# Substitutions in a minibinder against a Polyangiaceae DUF4242 protein

The binder covered an exposed β-strand edge, the adjoining sheet face and the C-terminal tail of its target, a DUF4242 domain-containing protein from a Polyangiaceae bacterium. The first strand of the 72-residue binder paired with that edge, while its helices lay against the strand and tail.

Target sequence: MPYFVAEIAGEAGTGLTCVDEQALRGECMRSHGVAWIESYIGTQVDRRICFFEAPDAESVRVALRSIRARFDRVWPAVRLRASEASSAD

Starting binder sequence: GEEMVIAYFESKEDQEAFLKAFKEARKKFPKEFKRYKKAGSAAAIYNFVADYAQREKEKKGGSLHFNPIVIQ

A model of the two together, with the target as the first chain:
Amino acid sequence: MPYFVAEIAGEAGTGLTCVDEQALRGECMRSHGVAWIESYIGTQVDRRICFFEAPDAESVRVALRSIRARFDRVWPAVRLRASEASSAD
Amino acid sequence: GEEMVIAYFESKEDQEAFLKAFKEARKKFPKEFKRYKKAGSAAAIYNFVADYAQREKEKKGGSLHFNPIVIQ
Repeated sequence: MPYFVAEIAGEAGTGLTCVDEQALRGECMRSHGVAWIESYIGTQVDRRICFFEAPDAESVRVALRSIRARFDRVWPAVRLRASEASSAD
Repeated sequence: GEEMVIAYFESKEDQEAFLKAFKEARKKFPKEFKRYKKAGSAAAIYNFVADYAQREKEKKGGSLHFNPIVIQ
């Protein structure tokens, strides 16, 4: 299943987002076939970088809108771990 | 923890080019990939594949742009 990244906007000046882990793991996301894998928050940005597994980018967009997340784009992505990289065939 | 790279792309075409380059580079340079896997370096694997993909694209007069995020 393909991977995607979205940068989800946080509250201004705090680096936090309106969307919490419960929403990202919730039934609204899963009903669209979107599995949240993990998120990363940098100290220099008011955004959370969220990593998803989903059938397509539109599924991610619809799911994120259903939980009222603020985002600009959904990006095709790959995840590389050295232990997993050898099986790309 | 284990080092990870998340790379994201402007388009599905760029993503497919990266994945093709990964498959080709692994076949052409198996010793390098074995070394990077043993070292646990996802960044080294990413950099090797990205360089390979860029060189292959330059042979056709183009260029690629990839956006990695290294996570440890």

Every structure here was predicted, and every outcome was inferred from those predictions without any measurement. Each design was built on and compared with the baseline, the best design up to that point. All substitutions were in the binder.

## Glu2Lys

Glu2Lys was about level with the starting design by the score and was not kept. In the binder's N-terminal loop, glutamate had rested against target Arg81 and hydrogen-bonded to target Ser83. Lysine made no lasting contact, which suggests that those interactions contributed little.

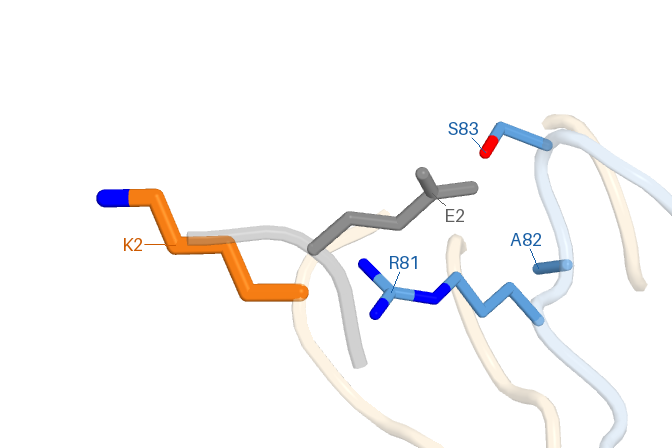
Glu2Lys near target Arg81, Ala82 and Ser83, with the old side chain in gray, the new one in orange and target residues in blue. In every panel, a dashed line is a polar contact in that particular model; the discussion ignores those that don't recur across predictions.

## Ala7Phe

By the score, Ala7Phe was far inferior. This first-strand position kept its backbone hydrogen bond to target Val78, and the new ring lay against target Val78 and Leu80. Binder Phe18 lost those same partners, so the added bulk probably displaced existing helix packing.

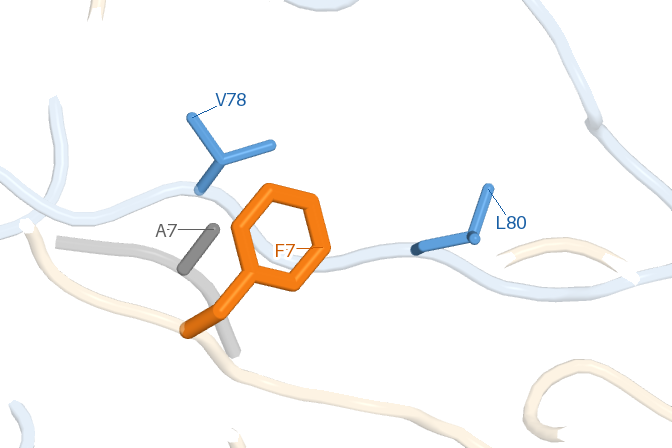
Ala7Phe with target Val78 and Leu80.

## Met4Phe + Phe9Val

The first-strand pair Met4Phe + Phe9Val was inferior by the score. Phe4 added target Tyr40 to methionine's contacts with target Arg79 and Arg81. Val9 preserved the backbone bond to target Pro76 and touched that residue, but gave up the ring's packing against target Ala77 and Val78. Either substitution could have been responsible.

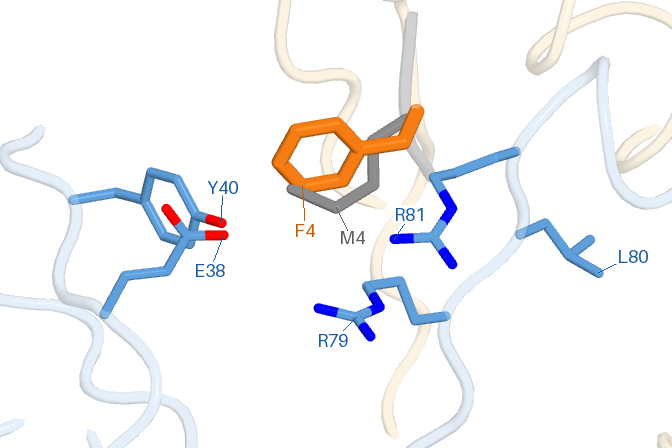
Met4Phe with target Tyr40, Arg79 and Arg81.

## Met4Ile + Tyr8Leu

Met4Ile + Tyr8Leu was superior by the score and became the baseline. On the first strand, Ile4 kept target Arg79 and exchanged target Arg81 for Tyr40, while Leu8 kept target Trp75 and exchanged target Ala77 for Val5. Binder Gln15 also gained a hydrogen bond to the backbone of target Tyr3. Branched aliphatic side chains may fit this largely nonpolar sheet face better, although neither substitution was tested alone.

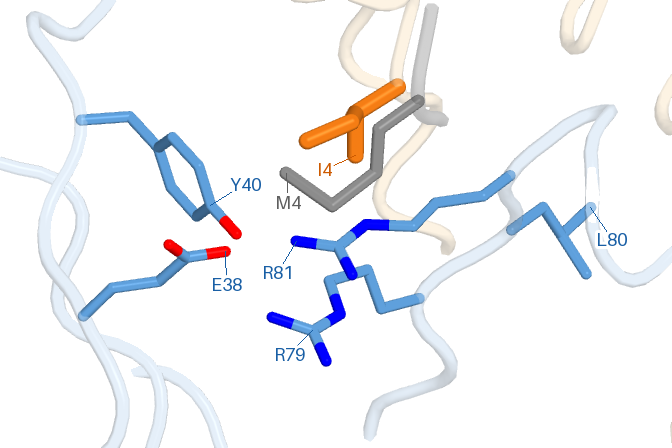
Met4Ile with target Tyr40, Arg79 and Arg81.

## Ile6Arg + Phe9Tyr

The design with Ile6Arg + Phe9Tyr was far inferior by the score. Ile6 had contacted target Tyr40 and Arg79, and Phe9 had covered target Pro76 through Val78. The variant could not be placed reliably, leaving its contacts unknown. Burying a charge or a hydroxyl along the pairing strand may have been costly.

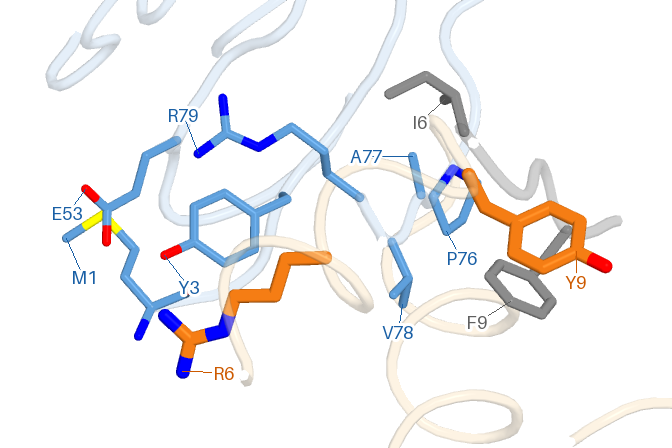
Ile6Arg + Phe9Tyr laid onto the baseline's pose, near target Tyr3 and Pro76 through Arg79.

## Ile4Tyr + Leu19Ser

Ile4Tyr + Leu19Ser proved inferior by the score. Tyr4 retained isoleucine's partners, reached target Arg81 and hydrogen-bonded to target Tyr40. In the first helix, however, Ser19 only grazed target Val78, against which leucine had packed. Lost hydrophobic cover is a plausible cause, but it could not be separated from the effect of the tyrosine.

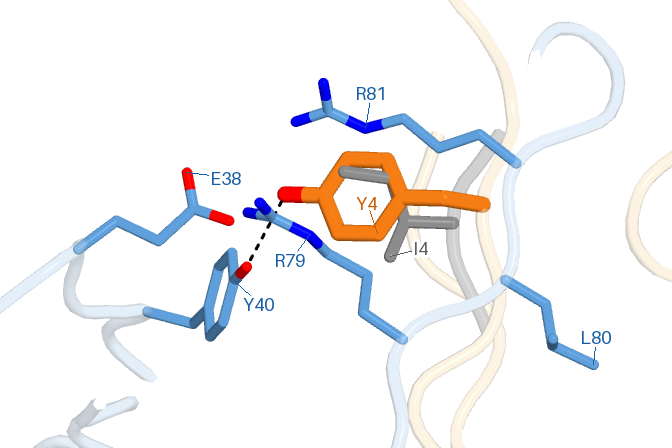
Ile4Tyr with target Tyr40, Arg79 and Arg81.

## Gln15Phe

Gln15Phe left the design far inferior by the score. From the first helix, glutamine had hydrogen-bonded to the backbone of target Tyr3 and Ala77. Phenylalanine lay against target Pro76 and Val78 but could not form those bonds, and binder Leu19 lost contact with target Val78. The site appeared to need a polar partner for the target backbone.

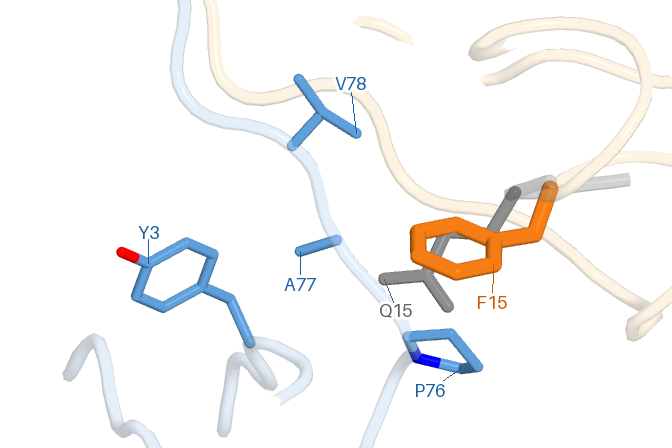
Gln15Phe with target Tyr3, Pro76, Ala77 and Val78.

## Ile6Leu

By the score, Ile6Leu was superior, and it joined Ile4 and Leu8 in the baseline. Both isomers contacted target Tyr40 and Arg79 from the middle of the first strand, so the contacts did not explain the gain. Leucine branches farther from the backbone and may have fitted the space more comfortably.

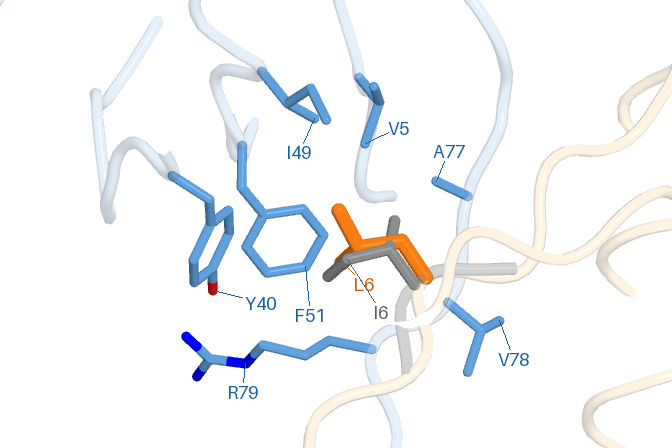
Ile6Leu with target Tyr40, Ile49, Phe51 and Arg79.

## Lys37Ile + Tyr46Met

Lys37Ile + Tyr46Met was comparable to the baseline by the score and was not carried forward. In the second helix, Ile37 traded lysine's contact with target Ser83 and hydrogen bond to target Ser86 for packing against target Ala85 and Ser86. In the third helix, Met46 touched target Leu80 as tyrosine had. Both sites seemed tolerant, unless opposing effects cancelled.

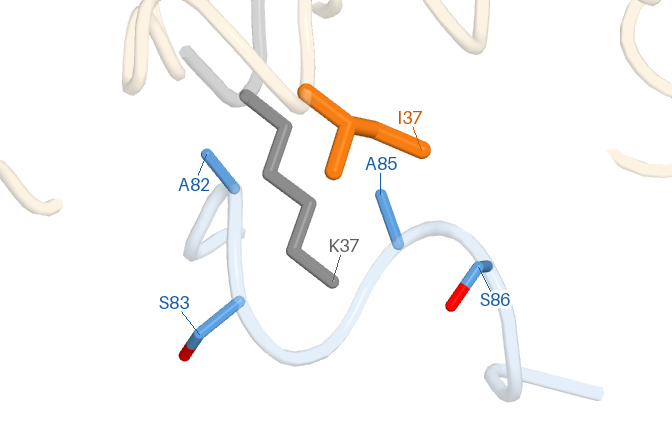
Lys37Ile with target Ala82, Ser83, Ala85 and Ser86.

## Glu10Asp

Glu10Asp made essentially no difference by the score, and the baseline stood. In the loop after the first strand, the shorter acid preserved the salt bridge to target Arg73, so either length apparently sufficed.

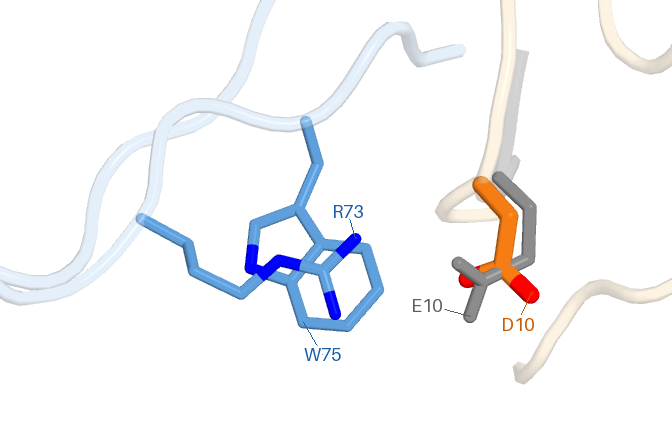
Glu10Asp with target Arg73 and Trp75.

## Gln72Asn

Gln72Asn was roughly equivalent by the score and was not retained. Neither amide made a persistent target contact from the binder's C-terminus, consistent with a position outside the interface.

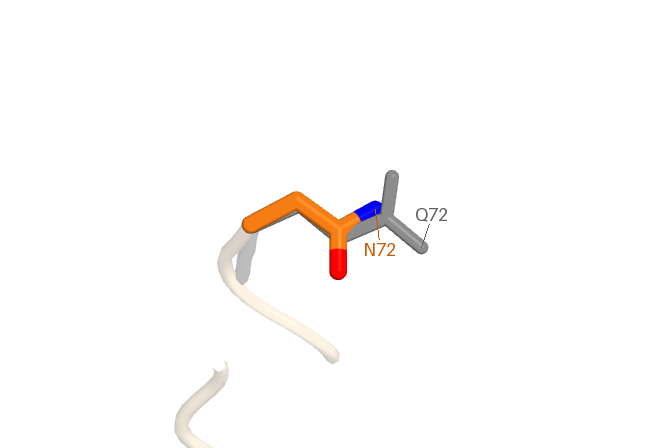
Gln72Asn, with no target residue near enough to be drawn.

## Leu8Thr + Ser41Val

Together, Leu8Thr + Ser41Val gave a design inferior by the score. Thr8 still touched target Val5 and Trp75, and binder loop position 41 only brushed target Ala82 before and after. These unchanged partners offered no explanation, though the smaller, more polar threonine may have covered the nonpolar patch less well.

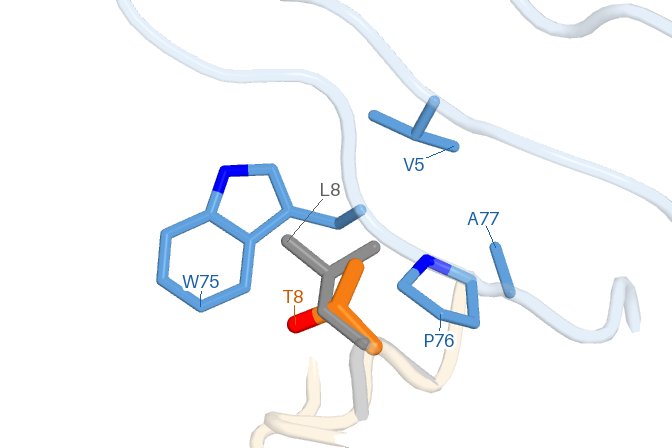
Leu8Thr with target Val5, Trp75, Pro76 and Ala77.

## Ala42Pro

Ala42Pro was about even with the baseline by the score and was set aside. Alanine had touched target Arg81, and proline added target Leu80 and Ala82, which binder Phe18 and Ile45 respectively lost. Packing thus seemed merely redistributed. The position begins the third helix, where proline is often tolerated.

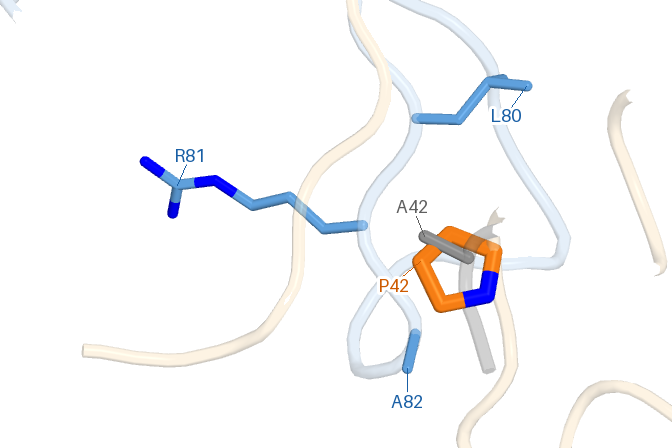
Ala42Pro with target Leu80, Arg81 and Ala82.

## Phe18Pro

Phe18Pro was inferior by the score, by a wide margin. The ring had covered target Val78 and Leu80, whereas proline held no stable contact, and binder Phe22 also lost target Leu80. Besides removing hydrophobic bulk, proline may have distorted the first helix, since it lacks a backbone amide hydrogen.

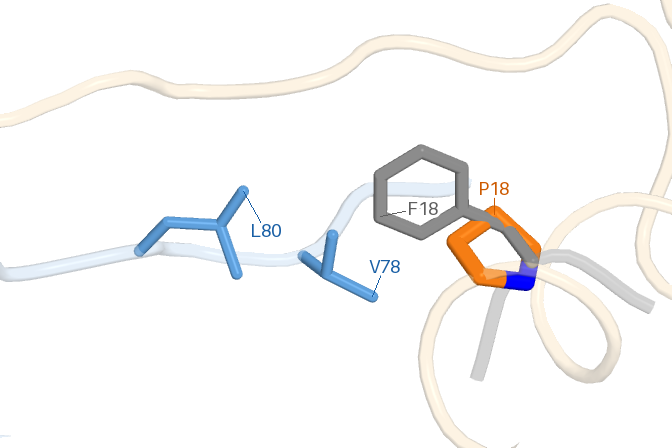
Phe18Pro with target Val78 and Leu80.

## Ile4Glu + Ser41Arg

By the score, Ile4Glu + Ser41Arg was far inferior. Glu4 formed a salt bridge with target Arg81 and a hydrogen bond to target Tyr40, but lost isoleucine's packing against target Tyr40 and Arg79 and sat near target Glu38. Arg41, like serine, scarcely reached target Ala82. Repulsion between the acids and lost packing may have outweighed the new bonds, though the arginine could also have contributed.

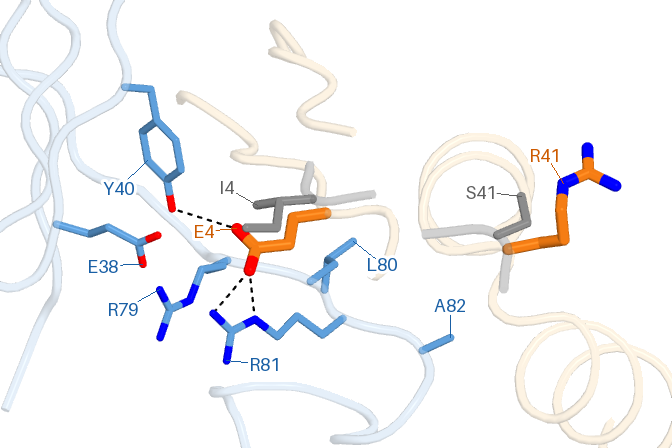
Ile4Glu + Ser41Arg with target Glu38, Tyr40 and Arg79 through Ala82.

## Arg26Lys

Arg26Lys was on a par with the baseline by the score and was not adopted. From the first helix, arginine had rested on target Ser86, while lysine only skimmed target Ala85. This contact with the tail appeared dispensable.

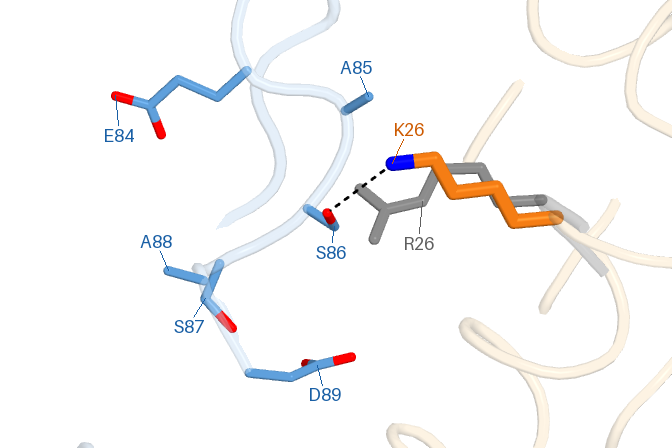
Arg26Lys with target Glu84 through Asp89.

## Leu8Tyr + Ser41Leu

The combination Leu8Tyr + Ser41Leu was far inferior by the score. Tyr8 kept target Val5 and Trp75 and added a hydrogen bond to target Glu7, while Leu41 reached target Leu80 and Arg81, beyond serine's glancing contact. Elsewhere, binder Ile4 lost target Tyr40, and binder Gln15 lost its bond to target Tyr3. One or both larger side chains may have shifted the binder, gaining contacts at the expense of more useful ones.

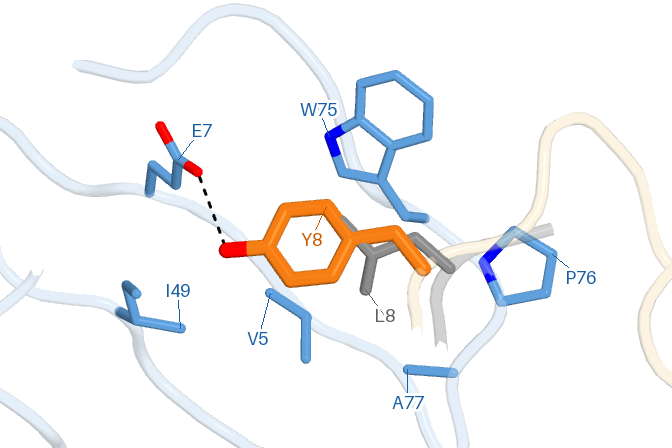
Leu8Tyr with target Val5, Glu7 and Trp75.

## Leu8Lys

Leu8Lys was inferior by the score. Lysine touched target Val5 and Trp75 as leucine had, without forming a salt bridge to nearby target Glu7. Because this substitution was made alone, it gave more direct support to the inference that the patch favors an uncharged, aliphatic side chain.

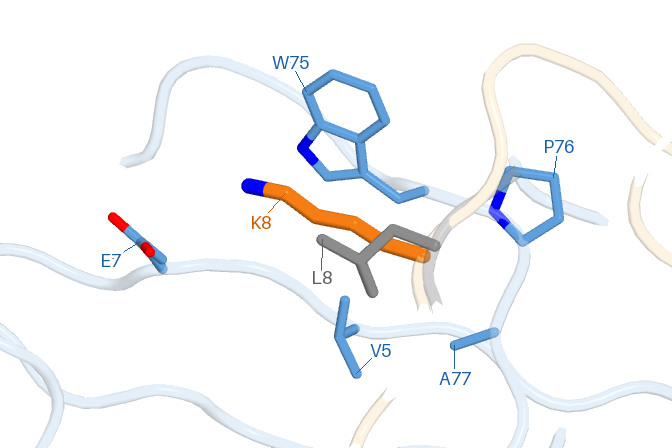
Leu8Lys with target Val5, Glu7 and Trp75.

## Met4Ile + Ile6Leu + Tyr8Leu

The best design carried Met4Ile + Ile6Leu + Tyr8Leu, all on one face of the first strand. It was far superior to the starting design by the score, and its interface was predicted with confidence.

Final binder sequence: GEEIVLALFESKEDQEAFLKAFKEARKKFPKEFKRYKKAGSAAAIYNFVADYAQREKEKKGGSLHFNPIVIQ

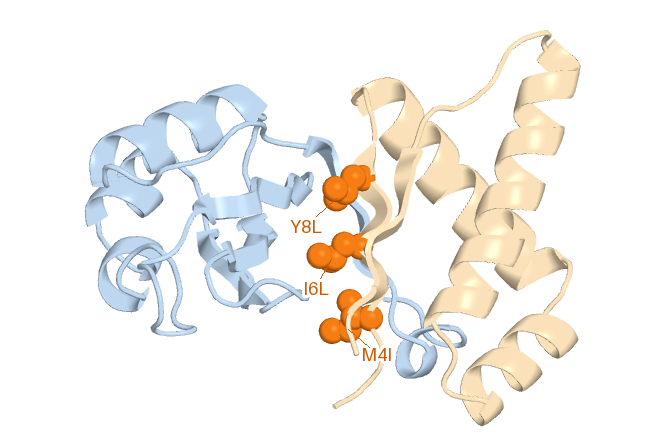
The whole final complex, with the target in pale blue, the binder in pale orange and the side chains of Met4Ile, Ile6Leu and Tyr8Leu as orange spheres.

The predictions favored a binder strand whose Val5, Ala7 and Phe9 paired through the backbone with target Leu80, Val78 and Pro76. On its sheet-facing side, they favored branched aliphatic residues at binder positions 4, 6 and 8, against target Tyr40, Arg79, Val5 and Trp75. They also favored a small residue at binder position 7, leaving room for a large hydrophobic one at 18 to cover target Val78 and Leu80, and a hydrogen-bonding side chain at 15 for the target backbone. Either acid served at binder position 10, and contacts with the target's tail tolerated change.

For predicted binding, the changes to avoid were bulk at binder position 7, an aromatic ring at 15, proline at 18 and lysine at 8. Paired substitutions argued less directly against charge at 4 or 6 and rings at 4 or 8. Added contacts did not reliably help, and the predictions appeared instead to reward a close nonpolar fit that preserved the hydrogen bonds to the target backbone.